# Designing a nanobody against a DUF5615 domain-containing protein

Target sequence: MKLFLDAHISARRIASALRKHGHDVRSADEERALDGWTDERLLELATAEGRIMVTFNARDFARIVRTWADTGRSHSGCLIFVGIRHDEFALIIRRLHDTLALRPDPESWLDAVLLVGRSAP

Starting nanobody, numbered sequentially: QVQLQESGGGLVQPGGSLRLSCAASGDLSRIIQVGWYRQAPGHQRELVAVKVSDDIALYTESVKGRFTISRDNARKMVYLQMNSLKPEDTAVYYCNAQKRPRGGSRFDFDDYWGQGTQVTVSS

Computed backbone of the complex, before any changes:
Amino acid sequence: MKLFLDAHISARRIASALRKHGHDVRSADEERALDGWTDERLLELATAEGRIMVTFNARDFARIVRTWADTGRSHSGCLIFVGIRHDEFALIIRRLHDTLALRPDPESWLDAVLLVGRSAP
Amino acid sequence: QVQLQESGGGLVQPGGSLRLSCAASGDLSRIIQVGWYRQAPGHQRELVAVKVSDDIALYTESVKGRFTISRDNARKMVYLQMNSLKPEDTAVYYCNAQKRPRGGSRFDFDDYWGQGTQVTVSS
């Protein structure tokens, strides 16, 4: 899967593990040129590259995707962690891996907003 | 520091409706978001819905279109309206609040939980 991890997701701990599982990962944590970009600009970049946005920032991204839906703008998918701490690296990796394995078709992610909690439904 | 108390659970037939309530008390400053979780016997507690701002709520796929989370800040209440209930909605439902700790990063939070209220959907 093609992913975009926002800056507060550890590239060393999480992006590297996802790449070992065969995912195509772009990480804002690895790119100083993206420092200071707004969450909306990051979503625009992820969408331009066909990447699922992955974030802990539920409030800001929920607002952005609501606004985009209301104005007819599409995105390539948004995966939002809820109730998981950003330093729970093993849990984050496992939940991402399992979620992406259950939804492997990139087209199924078009305009999708998925909540990922500590345990599978 | 934050106390949550659920009410409104009960027994209902498939297709029926229930409204859960959650009364919040204590120090409610710095609440980031509120939500509802549920736990069925033999299963892990799962996320149902979260209210991330006064006007934005997010839902898991299994409850979209059937459940509505709302918040009354003046009364310090959180609600879950559950319509078109199915047997698979049978669970103990927990109210949750996340609070930003003093001195933590913007992504740190402390969880607060109620004791839960049983919802049983059965003919």

All structures and effects here are computed predictions, not measurements, and real binding may differ.

## I32N/F107Y

What do a polar CDR1 residue and an extra CDR3 hydroxyl bring?

Prediction: Binding is essentially unchanged, so the starting nanobody remains the reference, our best design so far. F107 rests against target H8; tyrosine adds a hydrogen bond to it and reaches target F56 and N57, without evident benefit. Neither residue at 32 makes lasting contact.

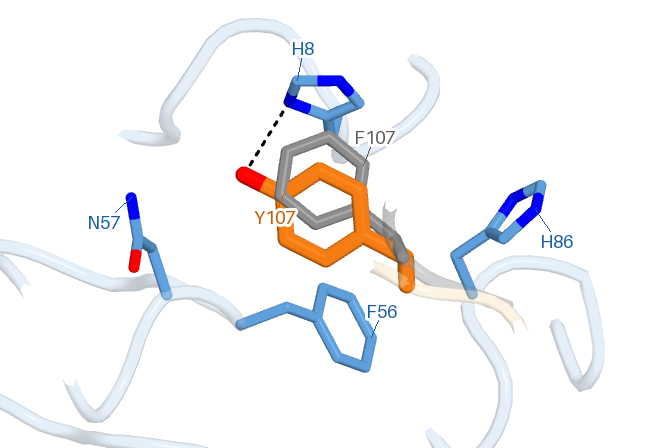
F107Y, old side chain gray and new orange, with target H8, F56, N57 and H86 in blue. Each close-up shows one of several predicted models, with close polar atoms joined by dashes; only those that persist from model to model count as bonds in the text.

## I32N/D54E

What if I32N comes with a longer acid in CDR2?

Prediction: The pair is expected to diminish binding and is dropped. N32 only grazes target R59, and position 54 stays unengaged, so the contacts offer no explanation.

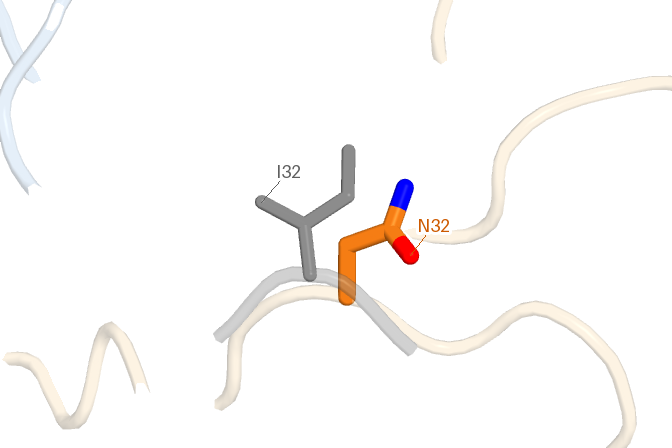
I32N, with no target residue close enough to draw.

## P101R/R106P

Can proline and arginine trade places in CDR3?

Prediction: Modelled binding diminishes. Position 106 loses its light touch on target N57, while the previously unengaged 101 brings positive charge near target R85. Repulsion or altered loop shape could contribute.

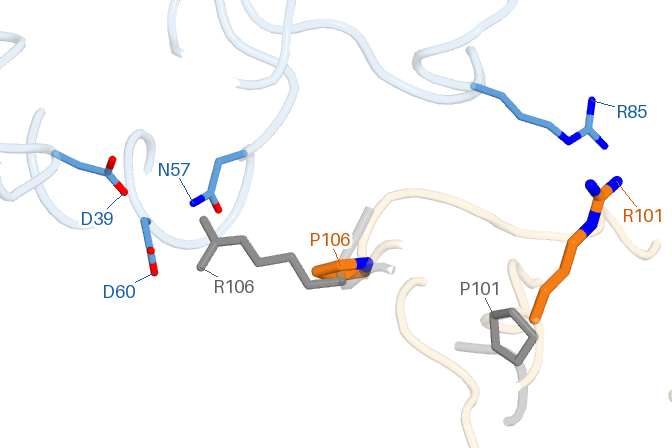
P101R/R106P with target D39, N57, D60 and R85.

## I32N/F107Y/D111L

What happens when D111L joins the first pair?

Prediction: This boosts predicted binding and becomes the reference. D111 only brushed target R85, whereas leucine nestles against target G83 and R118. Y107 hydrogen-bonds to target H8, and framework E61 gains a salt bridge to target R103. Only D111L separates this design from the first, suggesting that removing the acid or adding packing helps.

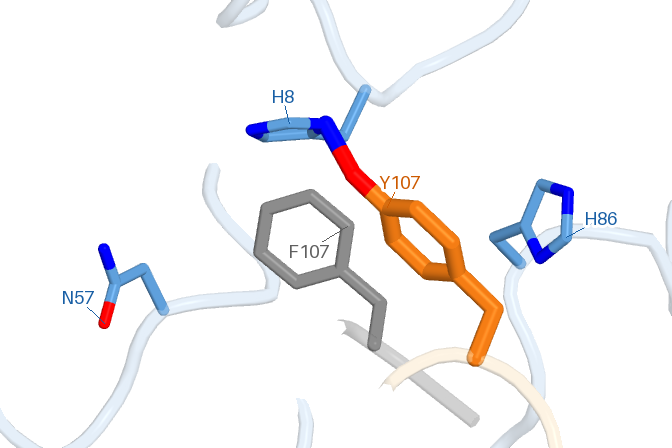
F107Y with target H8, N57 and H86.

## V50A/V52F/Y107F

How about redistributing CDR2 bulk and removing the hydroxyl at 107?

Prediction: Expected binding diminishes, and the reference stays. F52 extends beyond target R59 to A58 and A62, but A50 nearly loses target V82, and F107 cannot hydrogen-bond to target H8. The losses may outweigh the gain.

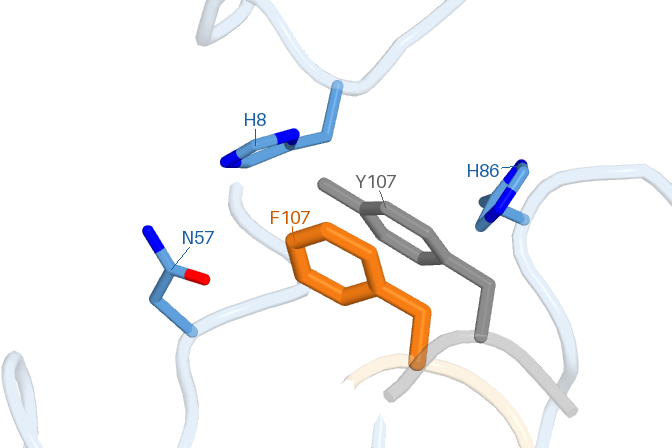
Y107F with target H8, N57 and H86.

## V52D/I56D/L58F/Q98H

What follows from adding two acids and two rings?

Prediction: Computed binding diminishes sharply, with no reliable placement of the nanobody. V52, I56 and L58 had covered target R59, A62, R63, R66 and L115. Disrupting that hydrophobic patch all at once is a plausible cause.

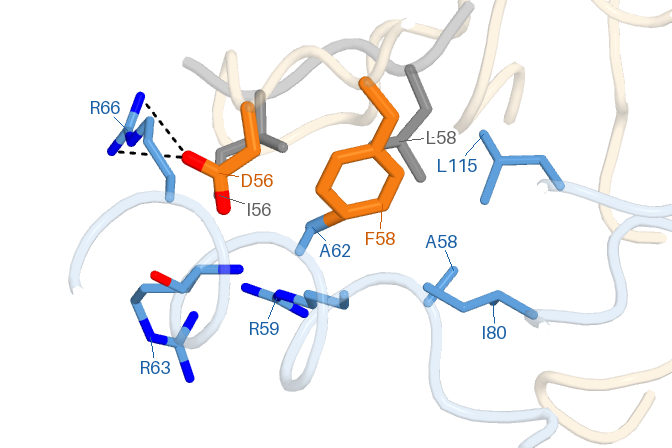
I56D/L58F with target A58, R59, A62, R63, R66, I80 and L115.

## Y59M/R106Q

Do methionine at 59 and glutamine at 106 make a difference?

Prediction: Binding should hold steady, and neither mutation is kept. Position 59 still skims target L115, while 106 stays near target N57 but leaves H8. Both seem peripheral.

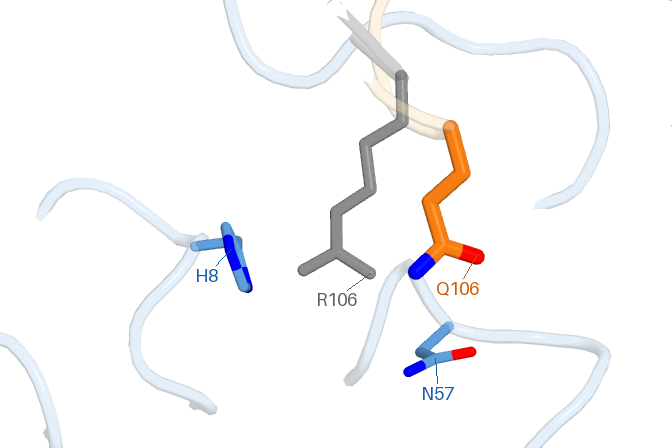
R106Q with target H8 and N57.

## I56Y/Y59F/R106Y/L111F

How does a more aromatic surface fare?

Prediction: It is predicted to diminish binding. Y56 adds target A62 to its contacts, but F111 loses leucine's contact with target R118, and D55 loses a backbone hydrogen bond to target R66. New framework hydrogen bonds apparently fail to compensate.

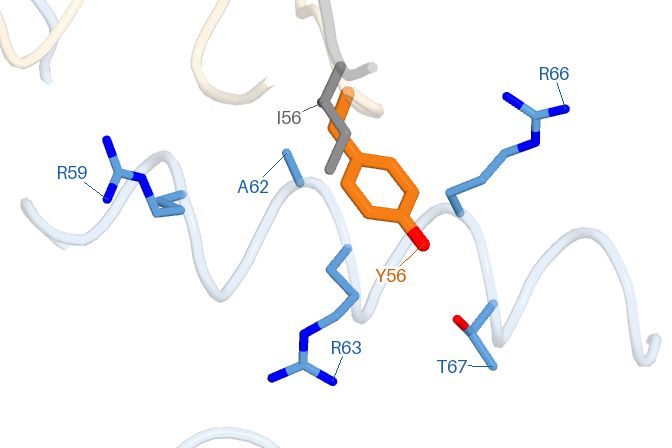
I56Y with target R59, A62, R63, R66 and T67.

## S53W/D55W/L58Y/Y107L

What about large rings in CDR2 and leucine at 107?

Prediction: Modelled binding is greatly diminished, and no dependable complex emerges. The mutations remove the groups behind D55's salt bridge to target R66 and Y107's hydrogen bond to target H8. Added bulk may also crowd the target helix.

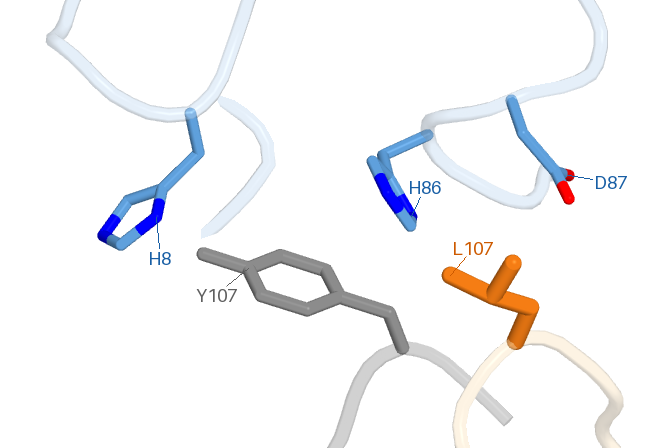
Y107L, overlaid on the reference pose, with target H8, H86 and D87.

## Q33I/I56L/P101R/L111D

What if aspartate returns to 111 alongside three other mutations?

Prediction: Together they strongly diminish expected binding. D111 gives up target G83 and R118, I33 loses faint contacts, and R101 approaches the like-charged target R85. L56 keeps its hold on the helix. Given the earlier D111L result, the aspartate is a likely contributor.

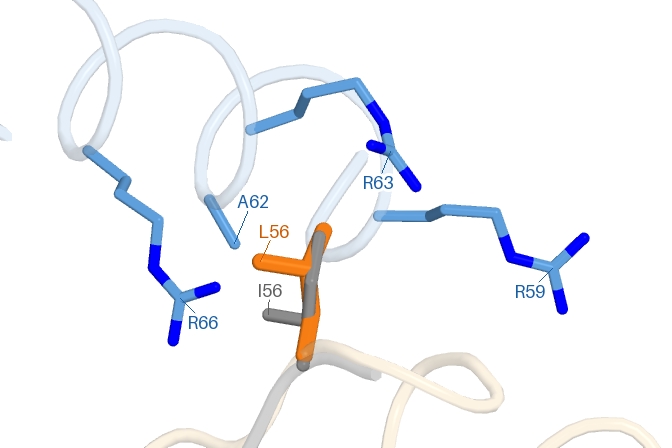
I56L with target R59, A62, R63 and R66.

## Y59H/Y107K

Can histidine and lysine stand in for two tyrosines?

Prediction: A large loss of binding is expected. H59 still skims target L115. K107 lies against target H8 and H86 but lacks tyrosine's hydrogen bond. A flexible cation probably suits these histidines less than a flat ring does, although Y59H may share the blame.

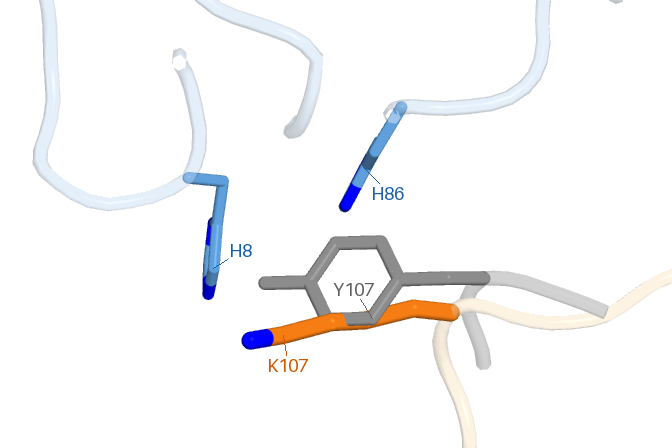
Y107K with target H8 and H86.

## S53R/Y107D/F109Y/D110W

What comes of rearranging charges and rings across CDR2 and CDR3?

Prediction: Computed binding diminishes severely, leaving the docking uncertain. Previously, F109 lay along target G83, I84 and R85, and D110 paired with that arginine. Losing this salt bridge, removing the ring at 107, or placing R53 beside target R59 could each hurt.

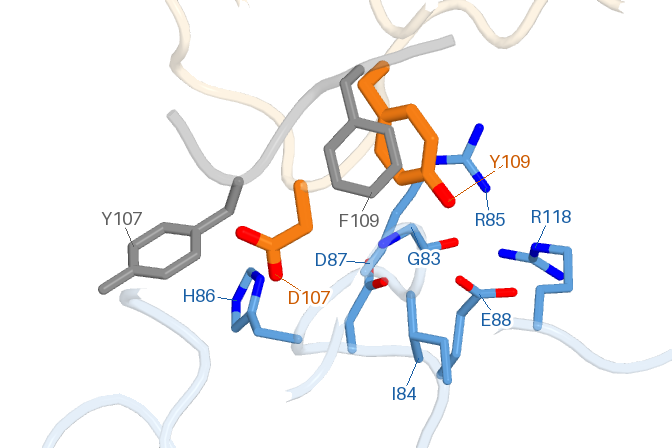
Y107D/F109Y, overlaid on the reference pose, with target G83 through E88 and R118.

## P101R/R106E

How does arginine at 101 behave with glutamate at 106?

Prediction: The pair boosts modelled binding and becomes the reference. R101 again sits near target R85, E106 loses arginine's faint contacts, and framework Y37 now meets target R118. Direct contacts at the mutated sites do not explain the gain. The result does suggest that R101 is tolerable despite its charge.

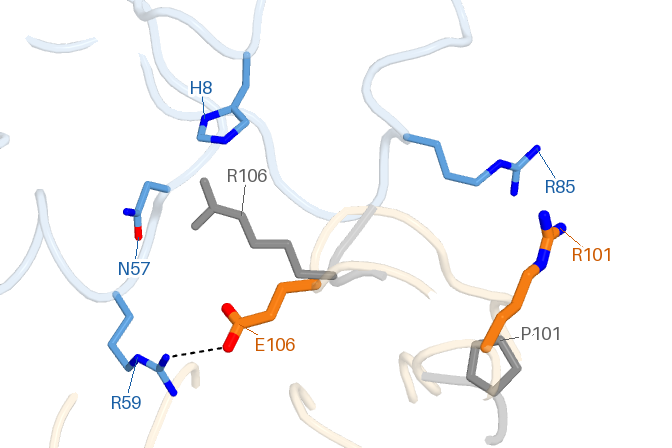
P101R/R106E with target H8, N57, R59 and R85.

## I56D/E106Q/L111Q

What do an acid at 56 and two glutamines offer?

Prediction: Expected binding stays level, so the reference stands. D56 forms a salt bridge with target R66. Q111 loses target R118 but hydrogen-bonds to the backbone of target G83. Polar bonds may be offsetting lost packing.

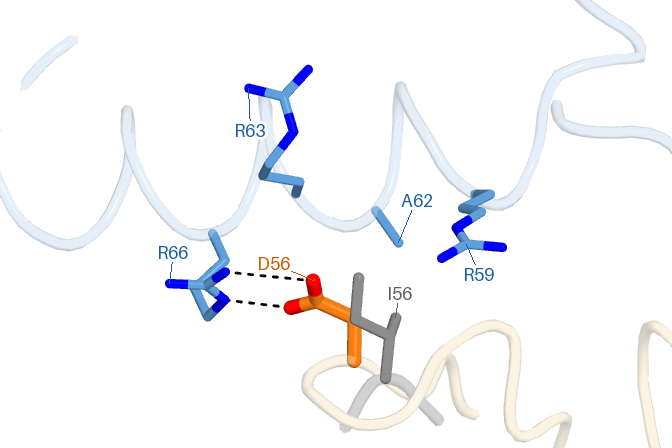
I56D with target R59, A62, R63 and R66.

## V50Y/E106Y/F109L

Suppose 50 and 106 gain rings while 109 loses one?

Prediction: This is predicted to diminish binding drastically, with no trustworthy bound arrangement. Tyrosine may be too large where V50 met target V82, and leucine may cover the target's G83 to R85 loop less well than phenylalanine.

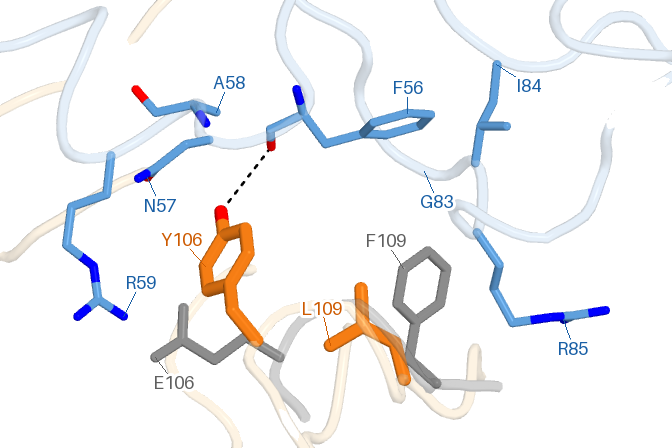
E106Y/F109L with target F56 through R59 and G83 through R85.

## I56F/E106Q

How does phenylalanine at 56 pair with a neutral 106?

Prediction: Little changes in computed binding, and the reference is retained. Where isoleucine contacted target R63, F56 also reaches target A62 and R66, but Y37 slips off target R118. Broader local contact brings no clear advantage.

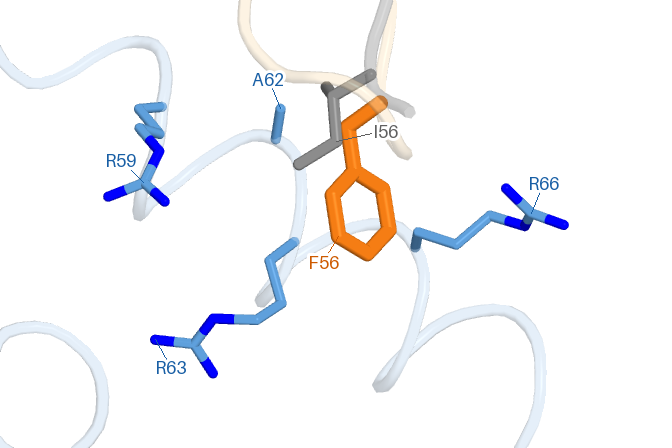
I56F with target R59, A62, R63 and R66.

## S53D/I56L/R102P/L111N

What about aspartate and leucine in CDR2, with proline and asparagine in CDR3?

Prediction: Modelled binding gets a boost, making this the reference. D53 keeps serine's contact with target R59 and adds a salt bridge to target R63, while D55 pairs with target R63 and R66. L56 spreads onto target A62 and R66. N111 exchanges leucine's packing for a hydrogen bond to the target G83 backbone, and position 102 remains unengaged. Better charge matching is a plausible explanation, though no mutation is tested alone.

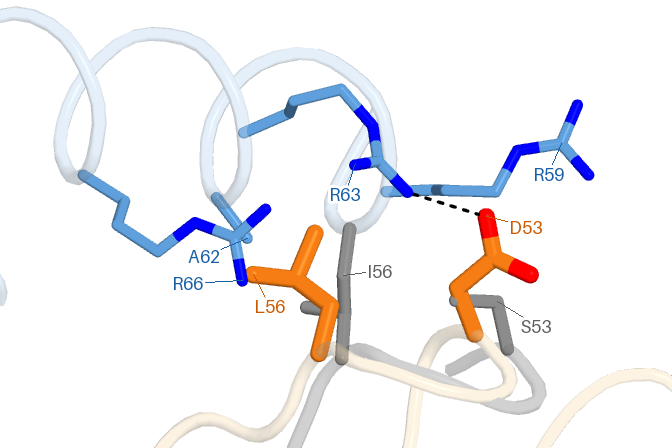
S53D/I56L with target R59, A62, R63 and R66.

## What this target wants from a binder

The best design carries I32N/S53D/I56L/P101R/R102P/R106E/F107Y/D111N and is predicted to bind far better than the starting nanobody.

Final sequence: QVQLQESGGGLVQPGGSLRLSCAASGDLSRINQVGWYRQAPGHQRELVAVKVDDDLALYTESVKGRFTISRDNARKMVYLQMNSLKPEDTAVYYCNAQKRRPGGSEYDFDNYWGQGTQVTVSS

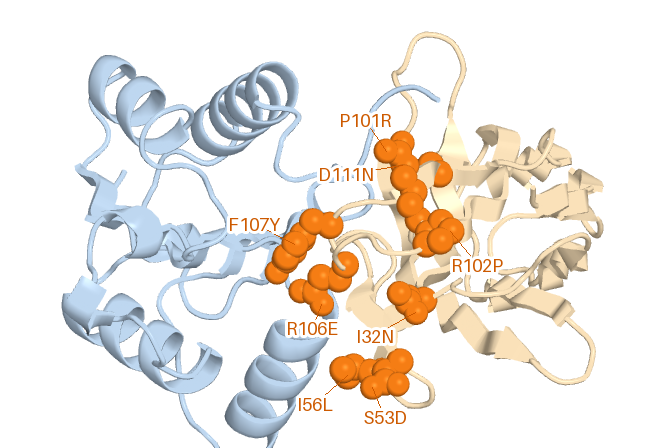
The final complex, target pale blue and nanobody pale orange, with mutated side chains as orange spheres.

Along the target helix bearing R59, R63 and R66, the predictions favor acids beside hydrophobic packing, a sensible match for arginine's charged tip and hydrocarbon stem. Nanobody D53 and D55 supply the charge, while V52, L56 and L58 cover the helix. Position 56 appears accommodating, accepting aliphatic, aromatic or acidic residues in suitable company.

In CDR3, the predictions favor an aromatic ring at 107 against target H8 and H86, phenylalanine at 109 along target G83 to R85, and an uncharged leucine, glutamine or asparagine at 111 beside target G83. Compact V50 meets target V82, and framework Y37, Q44, R45, L47, E61 and W113 complete the interface.

The models argue against aspartate at 111, charged residues at 107, resizing V50, and loading CDR2 with bulky rings. Most of these warnings come from combined mutations, so they are firmer for the combinations than for any single residue.